User: The target is a bacterial HTH marR-type domain-containing protein.

Target sequence: MENPRELFQVLTRRFGLLNKNCCSMDSENISLVQSHILYEIDKGKSPSMQQVADALGMDIRTFSRQIQNLVKRGLVKKTPLPEDRRVYTLSLTAEGKSVAAAIDQEINRYLDEIFSHMSEFEKETVIRSIKLLNECMAKSSVCCKPLF

Starting nanobody, numbered sequentially along the chain: QVQLQESGGGLVQPGSSLRLSCAASGFPFSFRNMHWVRQAPGKGPEWVSIISPSGRKTNYATSVKGRFSISRDNPSKTLYLQMNSLRPEDSAVYYCARGYLFAIFRSPTLRGLDYRGQGTQVTVSS

Folding the sequences together gives this model.
């Protein structure tokens, strides 16, 4: 039987999470963190800065720097609430929606390729196992969480 | 609805220059790595060049380095390939192609391309 620690180590390599500088191309590609931010903003109905940061488990200062970058790139719009101008809501611009949709399609094509090597039962087993793991991690007192 | 439309190919003599253009529509062009790929008759496709989203970084296949120059104009959503000192072995259909948007997918090879245009023919003969 495989050692669980070793299995997670291999998984991390397969997602390229250890390869910090695999390409010397421009860093203007959409990062993993940014893809999660765009997804959460699009999923929400004009969520606040704090709501999205909490959903991602991100420190608000780190999150704010990411939002400033996404606003500068024309992907995200900050809007102060009329009732309380200290609170900002977030939405995607038209280009931000297009970028988010393109990322979603790329990820789904990648997942579909991986799943094509599985039976339907194997696919369902993997999905249920990931769901269970996520639920257990959410209950854990360990505060460090890798991005998925 | 994604479209890549190449143009600028033709029949030229060895040593000549050509400039290829690729008009892009239907996707966020300024966020994508863009590529040129070519395919000669009876051969597999050959990667030619890549340019980063900002245009600040480029790379080339060894066979064309020093002769070809890739560039882009993000406001007009247009990719270019300047081909100088053309040789008969450069004869091929040239395709504009886009790389994956998401950073963890590598894009300097043929496997890193998610869409390509219909191509434009370049023929170099005396």
């Amino acid at each position: 039987m495989e050692n669980p620690r070793e299995l997670f180590q291999v998984l991390t390599r397969r997602f390229g999470l250890l390869n910090k500088n695999c390409c010397s191309m421009d860093s203007e590609n959409i990062s993993l963190v940014q893809s999660h931010i765009l997804y959460e903003i699009d999923k929400g109905k004009s969520p606040s800065m704090q709501q999205v940061a909490d959903a991602l488990g991100m420190d608000i200062r780190t999150f704010s720097r990411q939002i400033q970058n996404l606003v500068k790139r024309g992907l995200v719009k900050k809007t102060p609430l009329p009732e309380d101008r200290r609170v900002y809501t977030l939405s995607l611009t038209a280009e931000g929606k297009s970028v988010a949709a393109a990322i979603d399609q790329e990820i789904n094509r990648y997942l579909d390729e991986i799943f094509s090597h599985m039976s339907e039962f194997e696919k369902e087993t993997v999905i249920r196992s990931i769901k269970l793991l996520n639920e257990c991690m959410a209950k854990s007192s360990v505060c460090c969480k890798p991005l998925f | 609805q994604v479209q890549l439309q190449e143009s600028g190919g033709g029949l030229v003599q060895p040593g000549s220059s050509l400039r290829l253009s690729c008009a892009a529509s239907g996707f966020p062009f300024s966020f994508r790595n863009m590529h040129w790929v070519r395919q000669a008759p009876g051969k597999g496709p050959e990667w030619v060049s890549i340019i980063s989203p900002s245009g600040r970084k480029t790379n080339y296949a060894t066979s064309v380095k020093g002769r070809f120059s890739i560039s882009r104009d993000n406001p007009s959503k247009t990719l270019y390939l300047q081909m100088n000192s053309l040789r008969p072995e450069d004869s091929a259909v040239y395709y504009c192609a886009r790389g994956y948007l998401f950073a963890i997918f590598r894009s300097p090879t043929l496997r890193g391309l998610d869409y390509r245009g219909q191509g434009t023919q370049v023929t170099v003969s005396s």

All structures and binding effects here are computed, not measured.

The first mutant carries F102L in CDR3, where Phe102 has no reliable contacts because the starting binder cannot be placed with confidence. Is F102L harmful or helpful?

Reply: Helpful, by prediction, and this becomes the best design so far. Leu102 nestles against the target's Leu32, Ile103 and Ile107, and its backbone hydrogen-bonds to target Glu106. This hydrophobic patch probably accommodates a branched leucine more easily than a rigid ring.

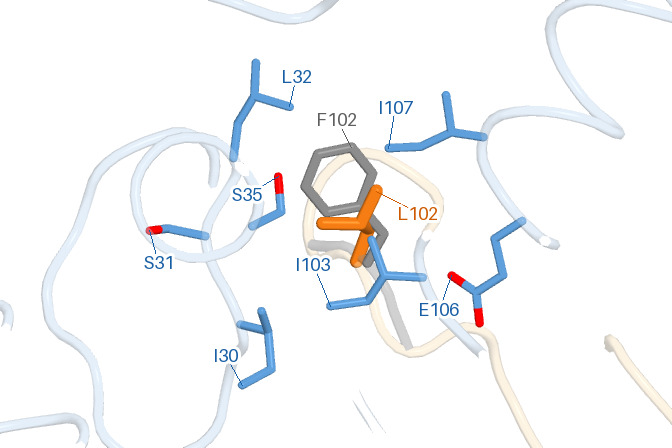
F102L is shown near target Leu32, Ile103, Glu106 and Ile107, with the old side chain gray, the new one orange and target residues blue. Dashes in these pictures mark polar contacts in a single prediction; the text follows the consensus of the predictions, so the two can differ.

User: Ile104 in CDR3 rests against target Cys22. If I104F were the only difference from the best design so far, would binding remain the same?

Reply: Yes, it is expected to stay about the same, so Ile104 remains. The ring lies against target Phe15 and Gly16 instead. Binder Asn33 and Leu101 gain contacts while binder Ala103 loses some, and these shifts may cancel out.

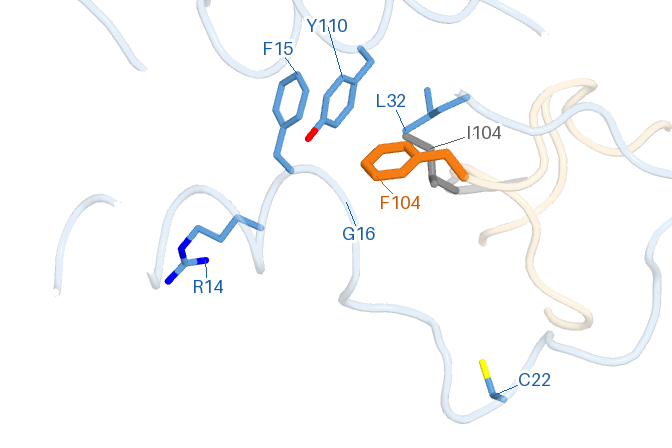
I104F is shown with target Phe15, Gly16 and Cys22.

User: Tyr100 in CDR3 leans on target Glu106. Y100M: keep or toss, binding-wise?

Reply: Either. Predicted binding is essentially unaffected, and Tyr100 stays. Methionine leans on the same glutamate, suggesting that this contact does not require a ring.

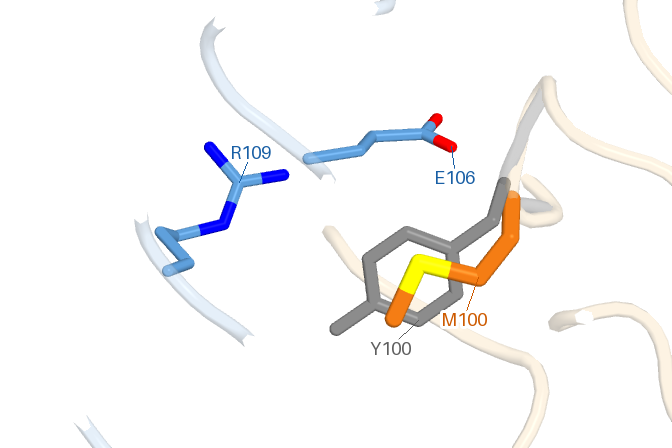
Y100M is shown with target Glu106 and Arg109.

User: Ser30 in CDR1 only grazes target Glu95. Is S30R harmful or helpful?

Reply: Helpful, according to the predictions, and the replacement is carried forward. Arg30 lies against target Glu95, forms a salt bridge with it and hydrogen-bonds to the backbone of target Arg73. Its reach and positive charge seem to outweigh the contacts that binder Ala103 and Ile104 lose with target Asn21 and Cys22.

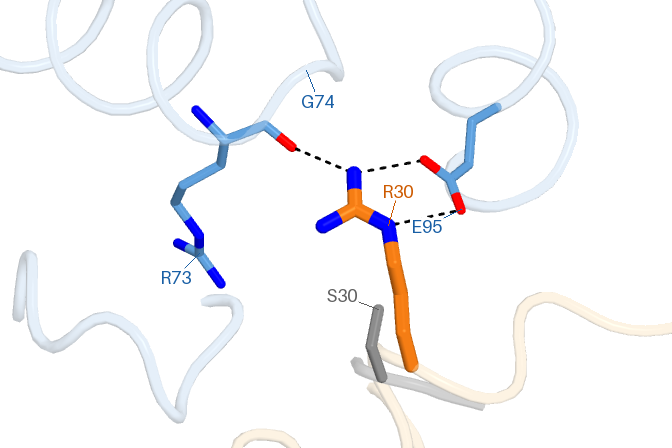
S30R is shown with target Arg73, Gly74 and Glu95.

User: Arg106 in CDR3 hydrogen-bonds to target Asn29. With R106V as the only difference from the best design so far, would binding remain the same?

Reply: No, it is predicted to increase, so Val106 joins Leu102 and Arg30. The valine fits against target Met25, Asp26 and Asn29. Binder Asn33 gains hydrogen bonds to Asn29 and the Met25 backbone, and binder Ile50 now meets Met25, although binder Lys57 loses its salt bridge with Asp26. A compact nonpolar side chain may let this target loop settle closer.

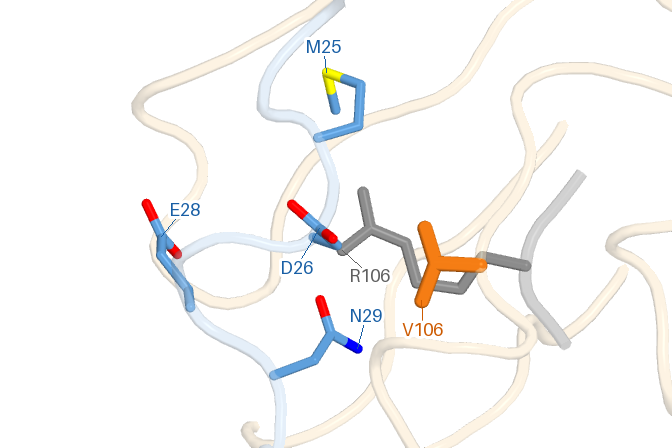
R106V is shown with target Met25, Asp26 and Asn29.

User: Ser52 in CDR2 hydrogen-bonds to target Glu28. S52H: keep or toss?

Reply: Either. Computed binding hardly moves, and Ser52 stays. Histidine only brushes Glu28, and binder Asn33, Ile50 and Lys57 lose contacts with target Ser24 and Met25, while binder Ala103 regains target Asn21. The contacts do not explain why these losses cost so little.

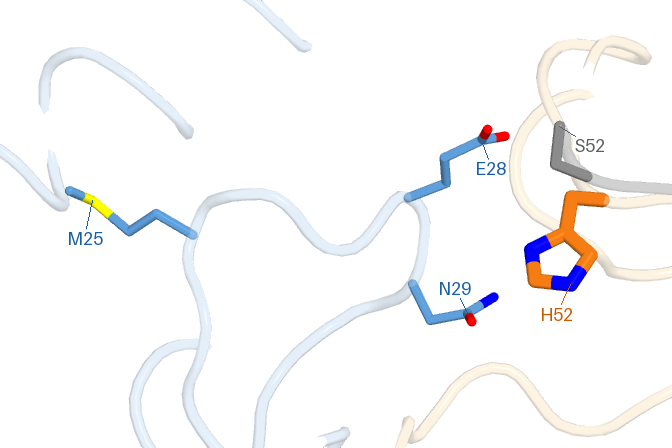
S52H is shown with target Met25, Glu28 and Asn29.

User: Thr58 in CDR2 makes only glancing contact with target Met25. Is T58S harmful or helpful?

Reply: Neither, the predictions suggest, so Thr58 is retained. Serine skims Met25 just as lightly, and the missing methyl group probably contributes little at this edge of the interface.

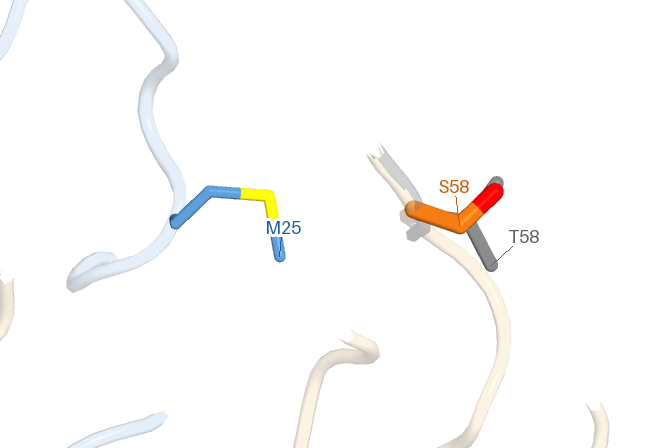
T58S is shown with target Met25.

User: Phe105 in CDR3 lies against target Glu106 and Tyr110. If F105N were the only change, would binding remain the same?

Reply: No, it is expected to decrease, and Phe105 stays. Asparagine scarcely reaches Glu106 and loses Tyr110. A small polar amide is probably a poor substitute for a broad ring covering this face of the target helix.

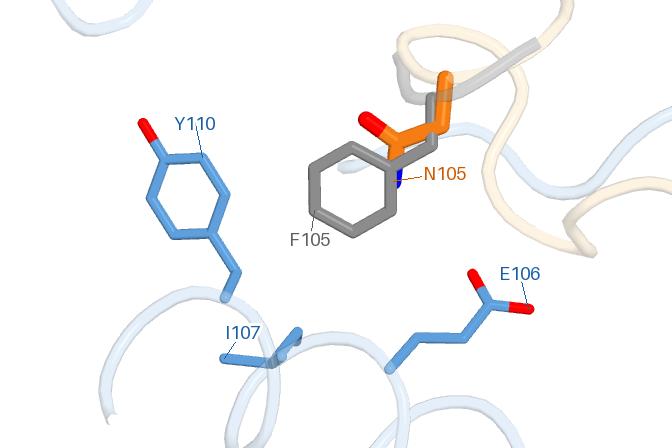
F105N is shown with target Glu106, Ile107 and Tyr110.

User: Leu101 in CDR3 sits against target Val99, Ala102 and Ile103, while its backbone hydrogen-bonds to target Asn29, Glu106 and the Ile30 backbone. L101K: keep or toss?

Reply: Toss; predicted binding worsens greatly. The binder can no longer be placed reliably, so no new contacts can be described. The likely cause is a charge forced against a hydrophobic surface, which could also unseat the backbone hydrogen bonds.

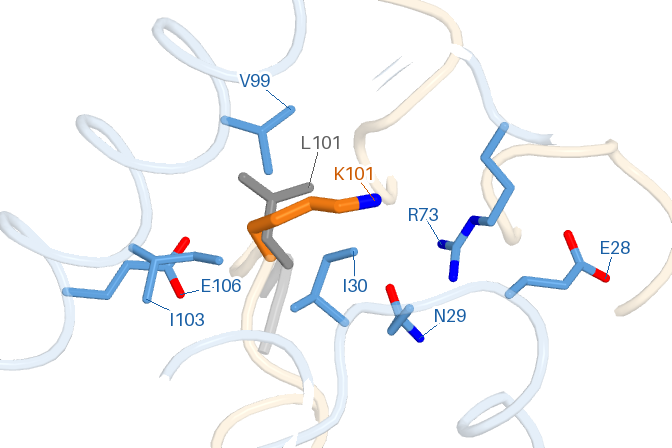
L101K is shown with target Asn29, Ile30, Val99, Ile103 and Glu106.

User: Asn59 in CDR2 just brushes target Met25. Is N59S harmful or helpful?

Reply: Neither, as modelled, and the design keeps Asn59. Serine has the same faint contact, so little seems to depend on which of these polar side chains is there.

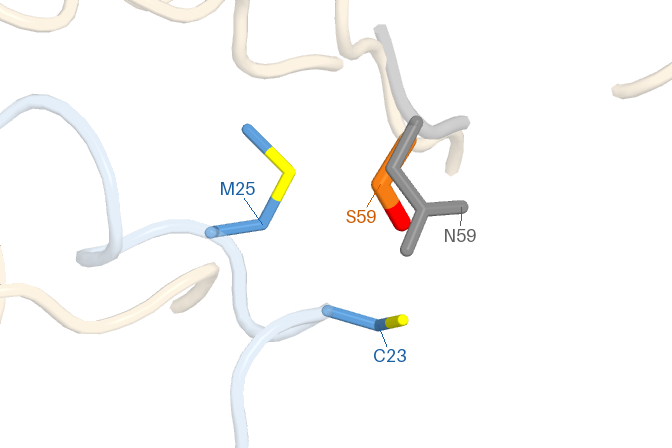
N59S is shown with target Cys23 and Met25.

User: Binder Phe105, which covers target Glu106 and Tyr110, becomes leucine in the next mutant. With F105L alone, would binding remain the same?

Reply: No, it is predicted to decrease, so the replacement is dropped. Leucine still meets Tyr110 but gives up Glu106. Being hydrophobic is apparently not enough, and the ring's size and flat shape may be what lets it span both residues.

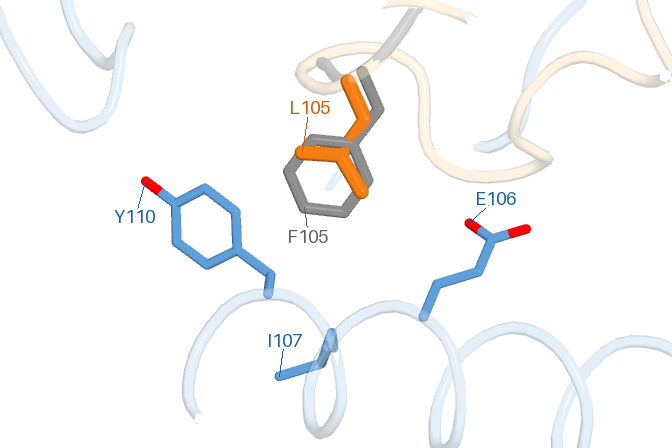
F105L is shown with target Glu106, Ile107 and Tyr110.

User: F105G removes that same side chain from target Glu106 and Tyr110 altogether. Keep or toss, binding-wise?

Reply: Toss; computed binding is far worse. Glycine makes no lasting contact with the target. Binder Asn33, Ile50 and Lys57 also lose contacts with target Ser24 and Met25, though binder Leu101 gains packing against target Ile30. S52H tolerates those same losses, so the likelier cause is the missing ring, perhaps together with a floppier CDR3.

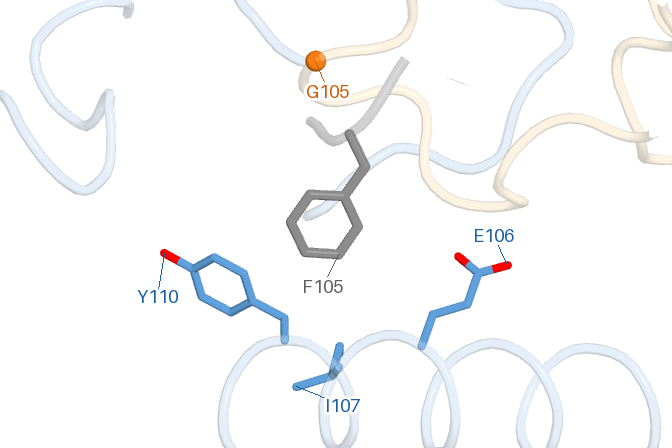
F105G is shown with target Glu106, Ile107 and Tyr110.

User: Pro53 in CDR2 rests on target Glu28. Is P53H harmful or helpful?

Reply: Harmful, by prediction, so Pro53 stays. Histidine touches more of the target, namely Asp26, Glu28 and Asn29, and binder Ser52 and Leu102 gain packing too. However, binder Ser52 and the Ser54 backbone lose hydrogen bonds to Glu28, and binder Asn33 loses its bond to the target Met25 backbone. Proline may hold CDR2 in a shape that grips Glu28, which extra packing does not make up for.

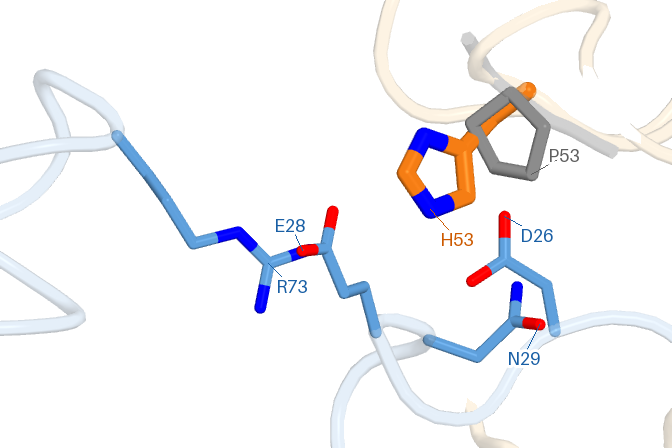
P53H is shown with target Asp26, Glu28 and Asn29.

User: In the best design so far, binder Ile104 only grazes target Leu32. If I104N were the only difference, would binding remain the same?

Reply: Yes, it is expected to be about the same, and Ile104 is kept. Asparagine grazes Leu32 as well. Since both an aromatic and a polar replacement are tolerated, this side chain probably bears little of the interface.

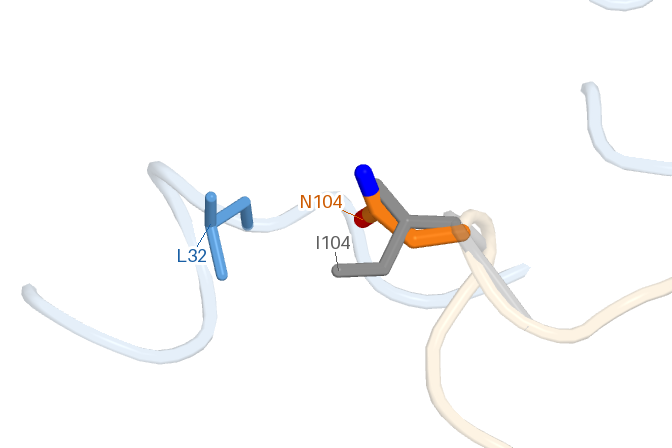
I104N is shown with target Leu32.

User: Binder Leu101 contacts target Val99, Ala102 and Ile103 through its side chain, and target Asn29, Ile30 and Glu106 through its backbone. L101D: keep or toss?

Reply: Toss; predicted binding falls sharply, and no dependable bound arrangement remains. Aspartate is short and charged, and target Glu106 may repel it. Because lysine also fares so badly, the simpler inference is that this hydrophobic site resists a charge of either sign.

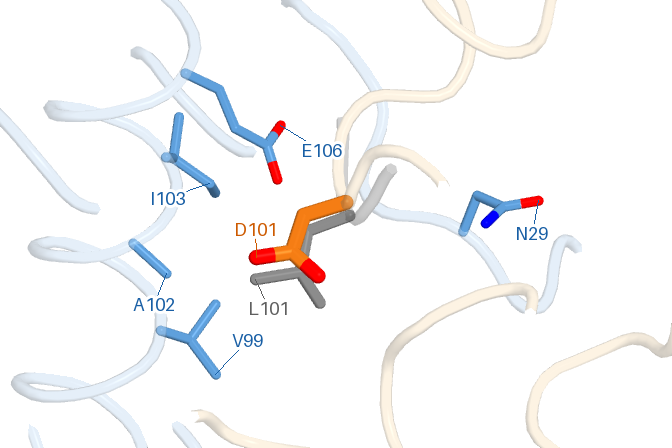
L101D is shown with target Asn29, Val99, Ala102, Ile103 and Glu106.

User: Which design comes out best overall?

Reply: The one combining F102L, S30R and R106V: QVQLQESGGGLVQPGSSLRLSCAASGFPFRFRNMHWVRQAPGKGPEWVSIISPSGRKTNYATSVKGRFSISRDNPSKTLYLQMNSLRPEDSAVYYCARGYLLAIFVSPTLRGLDYRGQGTQVTVSS

It is predicted to bind far better than the starting nanobody, with moderate confidence in the modelled interface.

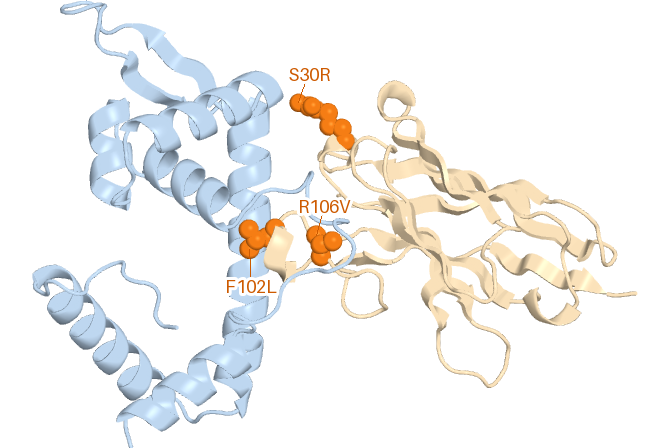
The whole final complex is shown with the target pale blue, the binder pale orange and the side chains that differ from the start as orange spheres.

User: What does this target want from a binder?

Reply: The predictions favor a CDR3 that brings well-fitted nonpolar side chains to the target's helices. Binder Leu101 covers target Val99, Ala102 and Ile103, and binder Leu102 covers target Leu32, Ile103 and Ile107, with backbone hydrogen bonds securing both. A broad ring at binder position 105 spans target Glu106 and Tyr110, while a compact valine at binder position 106 suits the target loop from Met25 to Asn29.

Around that core, they favor arginine at binder position 30 to pair with target Glu95, and proline at binder position 53 beside target Glu28. The replacements tried at binder positions 52, 58, 59, 100 and 104 make little predicted difference. The binder features they disfavor are a charge at 101, phenylalanine at 102, a smaller side chain at 105, arginine at 106 and histidine at 53.